Reading a minibinder interface through its substitutions

The target is a bacterial DUF374 domain-containing protein: MISNSKKSSIASIILKLIYFCNVRFINGRSYFESEIKSGSSVLLCVWHSHLLSIVYDLRGLSFNALAGTHNDAEIISRVATKWGWKMIRGSSKKNGDKAYREIFKLLKKGGKTLFITPDGPSGPPKIPKMGIIRAAQVTGASIIPIGVYSTKKWGFTNWDTFYLEKPFGKIFIEYGPPIKFSKKHNADYCKKVLIDKMSEVENLSKLNAKKHT

The starting binder has 75 residues: MEELSEEISFEEIWENYELVAANNEDFALLFQRADGRYVLLRIDLDDDDDDDDDMRYYELTEEEFRAIKEEFENQ

Co-folded model of the target and the binder:
Amino acid sequence: MISNSKKSSIASIILKLIYFCNVRFINGRSYFESEIKSGSSVLLCVWHSHLLSIVYDLRGLSFNALAGTHNDAEIISRVATKWGWKMIRGSSKKNGDKAYREIFKLLKKGGKTLFITPDGPSGPPKIPKMGIIRAAQVTGASIIPIGVYSTKKWGFTNWDTFYLEKPFGKIFIEYGPPIKFSKKHNADYCKKVLIDKMSEVENLSKLNAKKHT
Amino acid sequence: MEELSEEISFEEIWENYELVAANNEDFALLFQRADGRYVLLRIDLDDDDDDDDDMRYYELTEEEFRAIKEEFENQ
């Protein structure tokens, strides 16, 4: 019986408290910042399981993110909006490709930043959808891979498959060098490169966590 | 060229066809399957058009495919 507006307000407060009680360590932000300064559009990519950490970390910067279509994703979309994200909505149901249109439209402008989880909520986890790669190939946008490691977290299974950090932990965020795909790159190559680069930044985030213990 | 029937899902095209060429000005994408099917996707980027007509898929003959590919590559 609680409205989605009330649920998102409660979630926003709880999440802010959790993240306030975590220490964040961020490396490699200059890769992202250099791409923005060059005027390129940027696709910030993190695996879906770590989306909350990035939604919080990049709050208040008026960056774009793709809104989810599931009922349970509506609460997270409302929280992100409260935190200053510009949410791009896809059409419902049979028009799943409409999200790709909105992505192309945004990235074609140049100088735009879009946050997305390339494996999506329905998975399989850590296997990217080709639509994101196609958008980068056609628009010339740079992909910036992001790895996240949190020392204390719960796994969520009810409405998505992402982690929620526990309070009093440490969160390590790694940005990697930009990836550019051209129209000459075939699908298997692009998938492998993106997976490998995403794995590299996740491994680096874990390595940096070891340095702080 | 014929508008694509719903027998081929857009997910199949996006995930499994190769992107062969694109027209940067009109935002059209040319796809090819390894065994010889050809699809042109036209994306309407008009700011006020959010209906189902924004994404139009067309199946091409080989002759049409080669002509469009040459056109896209010469721009």

The target's site is largely helical, with a nonpolar patch (Y100, F104, M130, V138) bordered by D97 and basic residues such as K98, R101, K105, R134 and K183. Below, residues numbered above 75 are the target's, and the rest are the binder's. Every structure and binding change is computed, not measured. Each candidate is compared with the parent, the best design so far, which stays until beaten.

1. How does N16->L change binding? Result: It is predicted to erode binding. Neither side chain at this helix position holds a target contact, but W14 loses Y100, L29 loses F104 and I43 loses R101. Any effect seems indirect.

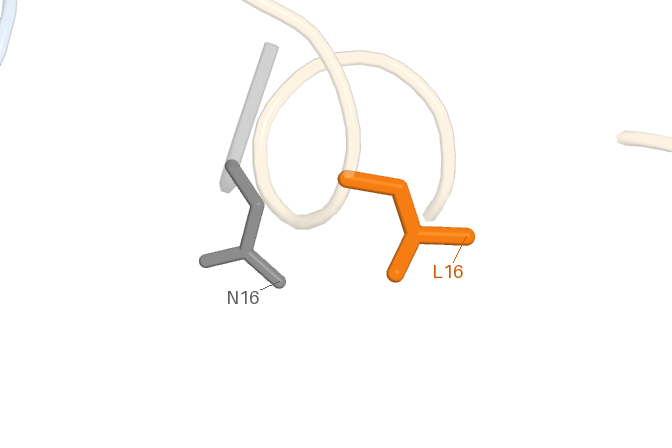
N16->L, with no target residue near enough to draw; close-ups show old side chains in gray, new ones in orange and target residues in blue. Throughout, dashed lines are the polar contacts of just the one model drawn; the text follows the consensus of the predictions, so the two can differ.

2. Do Y17->V, D46->S and D51->N strengthen binding? Result: No, predicted binding weakens sharply, with no reliable placement on the target. These loop residues had made backbone hydrogen bonds to R134, R101 and K98, respectively. Altered loop shapes or the loss of negative charge beside a basic surface could be responsible.

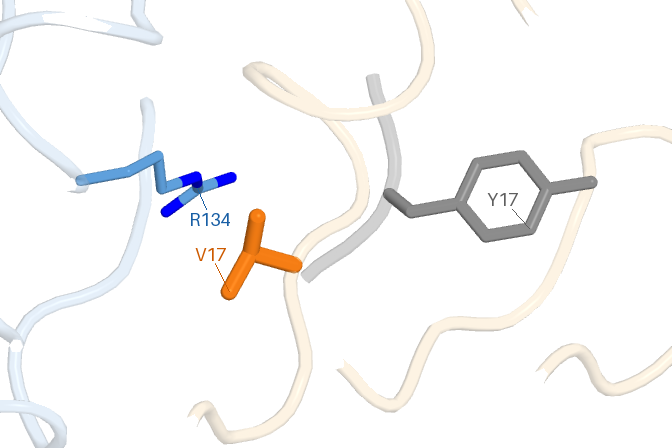
Y17->V near R134, with the candidate overlaid on the parent's pose.

3. Are N24->D, I43->E and D54->W an improvement or a regression? Result: A predicted regression. D24 gains a salt bridge to K183, but strand residue 43 stops packing against R101 and F104, W54 gives up salt bridges to K98 and R101, and the binder shifts. A carboxylate probably suits the F104 ring poorly.

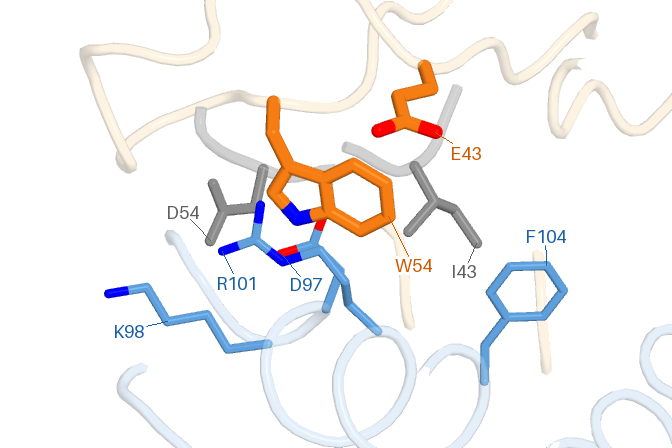
D54->W and I43->E with D97, K98, R101 and F104.

4. Would F10->L hurt binding? Result: No, it should help, by the prediction. In the first helix, phenylalanine lay against G96 and D97; leucine lies against D97 and Y100. E15 gains a salt bridge to K191, though some packing elsewhere is lost. The smaller side chain may seat the helix better. This becomes the parent.

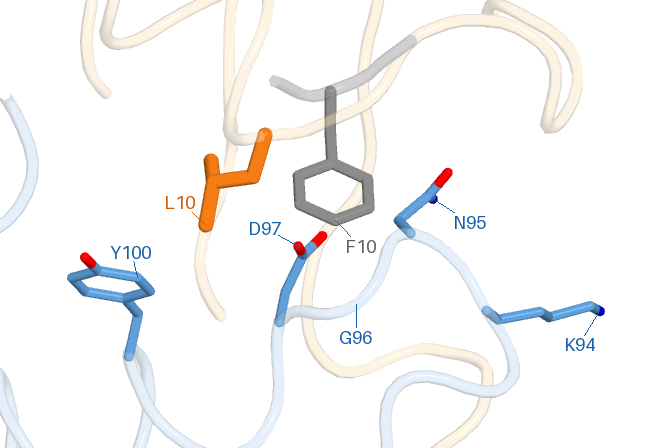
F10->L beside G96, D97 and Y100.

5. Is binding increased, decreased or unchanged by W14->Y, L19->Q and D48->Y? Result: Greatly decreased in the model, which finds no dependable pose. W14 had rested against Y100, F104 and R134, and L19 against Q137 and K183, while D48 only grazed R101. Polar groups at the packing positions are plausible causes, but are not tested separately.

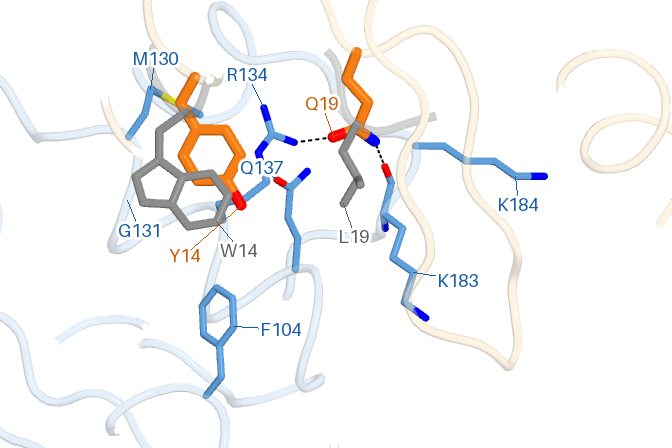
W14->Y and L19->Q with F104, M130, R134, Q137 and K183.

6. What does N23->Q do to binding? Result: It leaves predicted binding about as is. Neither amide at this strand position engages the target, and E18 losing its packing on A187 appears to matter little.

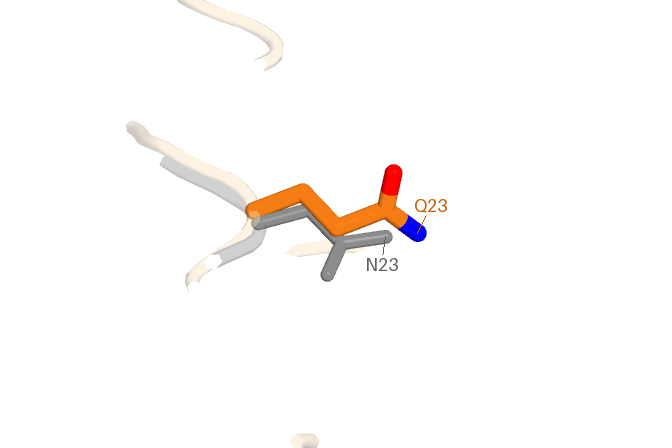
N23->Q, with no target residue close enough to show.

7. Do W14->F, N16->L, I43->M and Y57->K bring stronger binding? Result: Yes, stronger binding is predicted. F14 keeps the tryptophan's contacts and adds M130 and G131. Flexible M43 reaches R101 as well as F104, and K57 turns a hydrogen bond with D97 into a salt bridge. L16, unfavorable earlier, still makes no steady contact. Closer nonpolar fit and charge pairing may both contribute, and all four pass into the new parent.

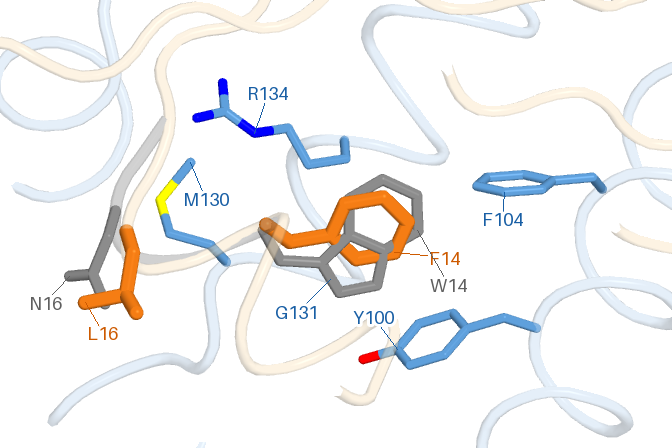
W14->F and N16->L with Y100, F104, M130, G131 and R134.

8. Do E7->V, L10->M, F14->H and D52->G mark an advance or a setback? Result: A large predicted setback. M10 preserves the leucine's contacts, and position 52 remains marginal. However, V7 loses a backbone hydrogen bond to K93, and H14 no longer touches Y100 or F104. The smaller, more polar ring probably covers this aromatic patch poorly.

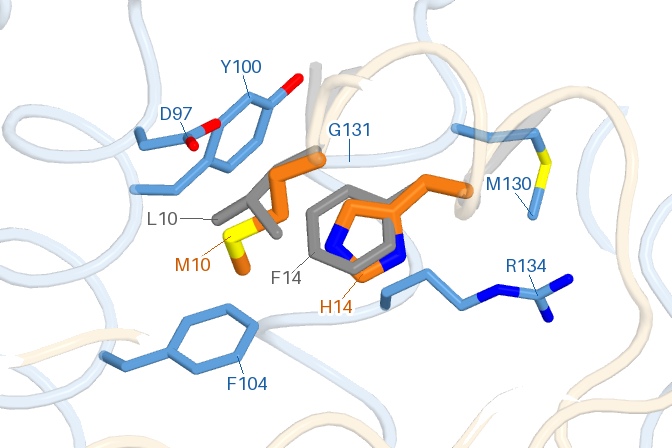
F14->H and L10->M with D97, Y100, F104 and R134.

9. Would E7->D, E18->D, A22->E and F27->Y hurt binding? Result: Yes, they are predicted to hurt. D18 and E22 form salt bridges with R134 and K183, but position 18 lets go of N186 and A187, and position 7 of K93. On the second strand, Y27 leaves F104 and V138 for K108. The new charge pairs apparently do not repay these losses.

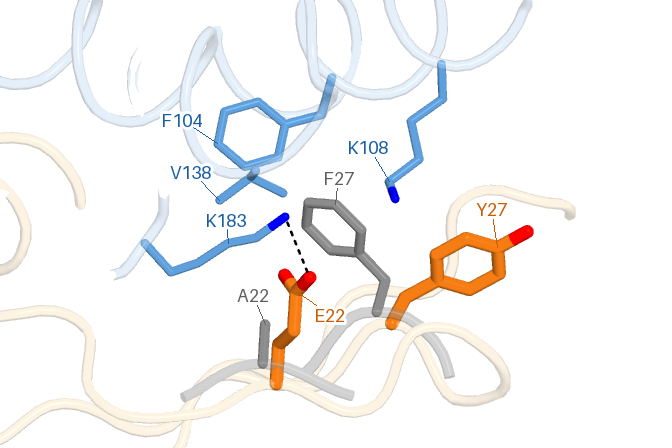
F27->Y and A22->E with F104, K108, V138 and K183.

10. Do E7->K, E15->A and F31->H raise binding, lower it or leave it unchanged? Result: They lower predicted binding steeply. Helix residue E15 had packed against M130, hydrogen-bonded to its backbone and paired with K191; alanine, short and uncharged, merely brushes M130. K7 also loses K93, and H31 loses a faint contact with R134.

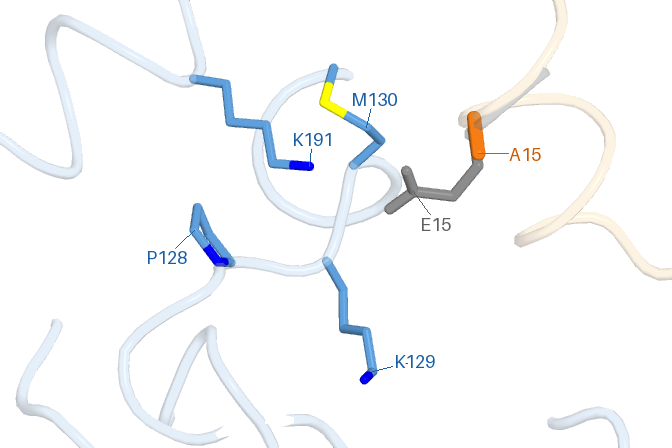
E15->A near K129, M130 and K191.

11. How do E7->D, L19->Q, M43->Y and D47->R affect binding? Result: They severely erode predicted binding. Q19 trades Q137 and K183 for R134, Y43 trades R101 for V138, and D7 and R47 lose backbone hydrogen bonds to K93 and R101. The binder moves, breaking the F14 backbone bond to R134. Arginine may also be unwelcome beside this basic surface.

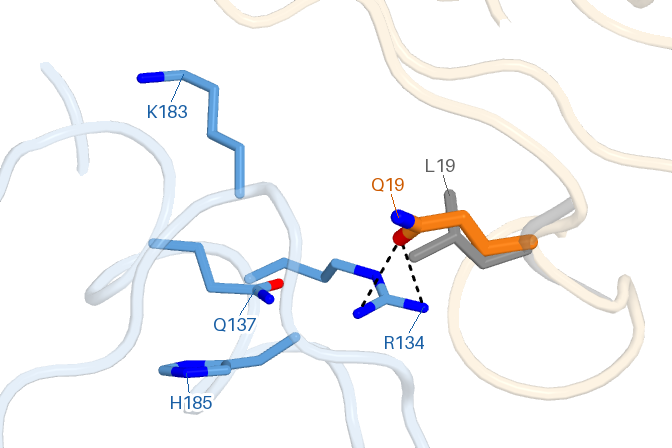
L19->Q with R134, Q137 and K183, the parent overlaid on the new pose.

12. Does N23->Q strengthen binding in the current parent? Result: No, predicted binding roughly matches the parent's. Lengthening the amide again produces no lasting target contact.

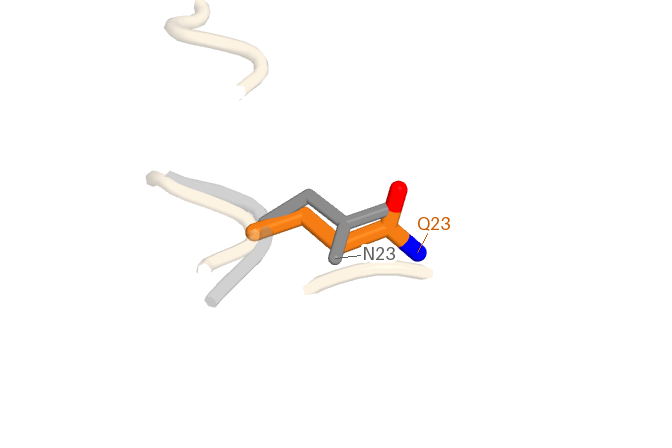
N23->Q, with no target residue within drawing range.

13. Are L19->E, F27->D and D54->E an improvement or a regression? Result: A major predicted regression, leaving the binding pose uncertain. D54->E keeps the charge that paired with R101, but the others put acids where nonpolar strand residues met Q137 and K183, and F104 and V138. Burying charge there is probably costly.

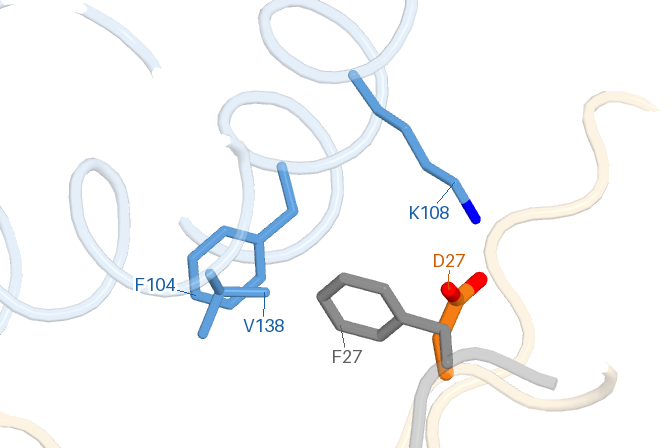
F27->D with F104, K108 and V138, the candidate overlaid on the parent's pose.

14. Would D52->N harm binding? Result: No, the model expects no real effect. This loop residue only skims K98 either way, so its charge seems to contribute little in this parent.

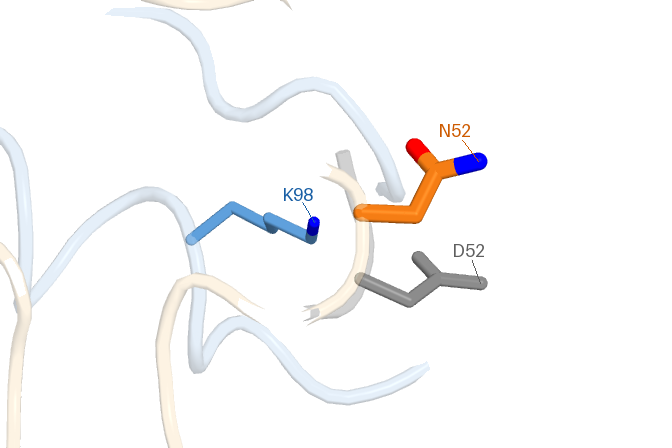
D52->N near K98.

15. Is binding increased, decreased or unchanged by L45->Y? Result: Decreased, as predicted by the model. The loop leucine nestled against F104 and K105, whereas tyrosine finds no stable contact. Despite gains at K108 and R134, M43 loses F104 and D44 loses R101, suggesting that the bulkier ring unsettles this loop.

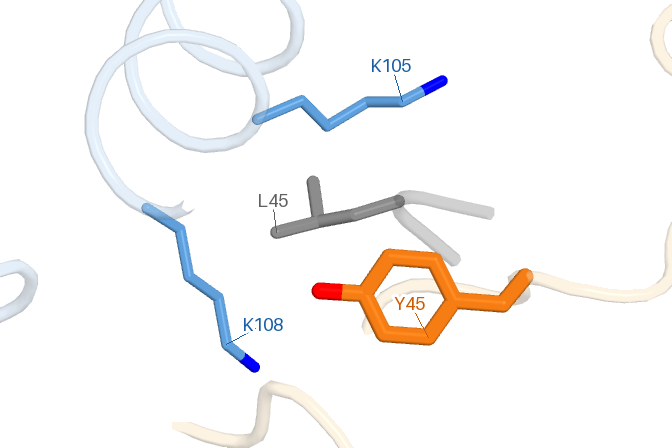
L45->Y with K105 and K108, the parent overlaid on the new pose.

16. What do E6->A, F31->Y, D52->N and K57->I do to binding? Result: They strongly erode predicted binding. The first three alter only glancing contacts, and D52->N alone was neutral. On the fourth strand, isoleucine cannot replace the lysine's salt bridge with D97, the likeliest cause of the drop, although it is not isolated.

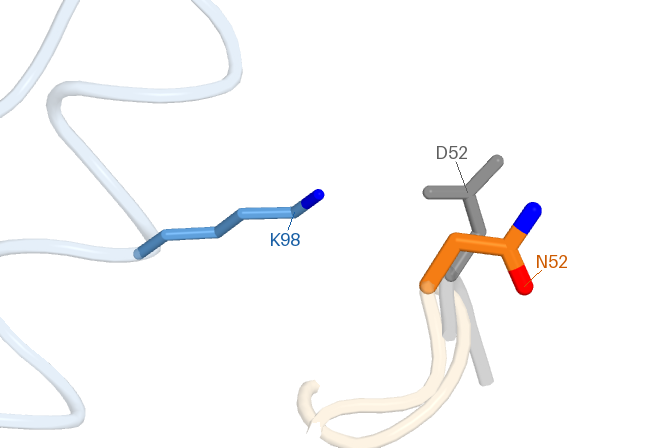
D52->N beside K98.

17. Do E6->K, D54->L and M55->I bring stronger binding? Result: Yes, the model predicts stronger binding. K6 loses a fleeting touch with K94. L54 gives up the salt bridge to R101 but still lies against it, and I55 adds R101 to its contact with D97. Covering the arginine's hydrocarbon stem may compensate for the lost charge pair. All three are kept.

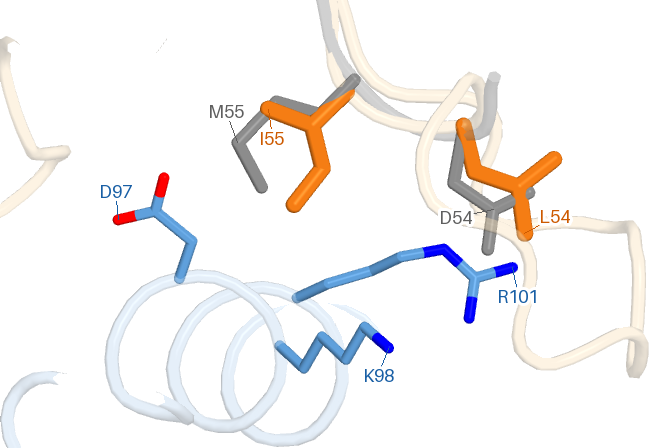
M55->I and D54->L with D97, K98 and R101.

The best design carries E6->K, F10->L, W14->F, N16->L, I43->M, D54->L, M55->I and Y57->K. It is predicted to bind far better than the start, with a confidently modelled interface: MEELSKEISLEEIFELYELVAANNEDFALLFQRADGRYVLLRMDLDDDDDDDDLIRKYELTEEEFRAIKEEFENQ

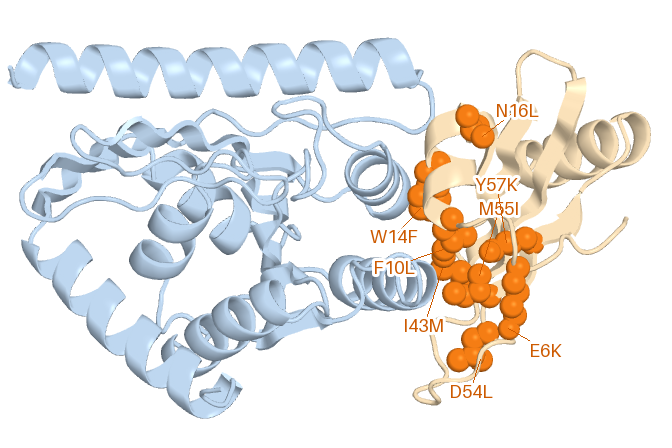
The final complex, with the target in pale blue, the binder in pale orange and side chains that differ from the start as orange spheres.

What does this target want? The predictions favor a well-fitted nonpolar center: leucine at binder position 10 against Y100, phenylalanine at 14 between Y100, F104, M130 and R134, and F27, M43 and L45 around F104. L19 sits against Q137 and K183, while L54 and I55 cover R101. At the rim they favor matched polar partners: E15 with M130 and K191, E18 with A187, K57 with D97, and an acidic loop facing K98 and K105.

They disfavor tyrosine at 45, more polar residues at 14, 19, 27 or 43, removing the charge at 15 or 57, and adding salt bridges at the expense of packing. Replacing E7 also appears only in losing candidates. Only the preferences at 10 and 45 rest on single substitutions; the others are inferred from grouped changes and the modelled contacts.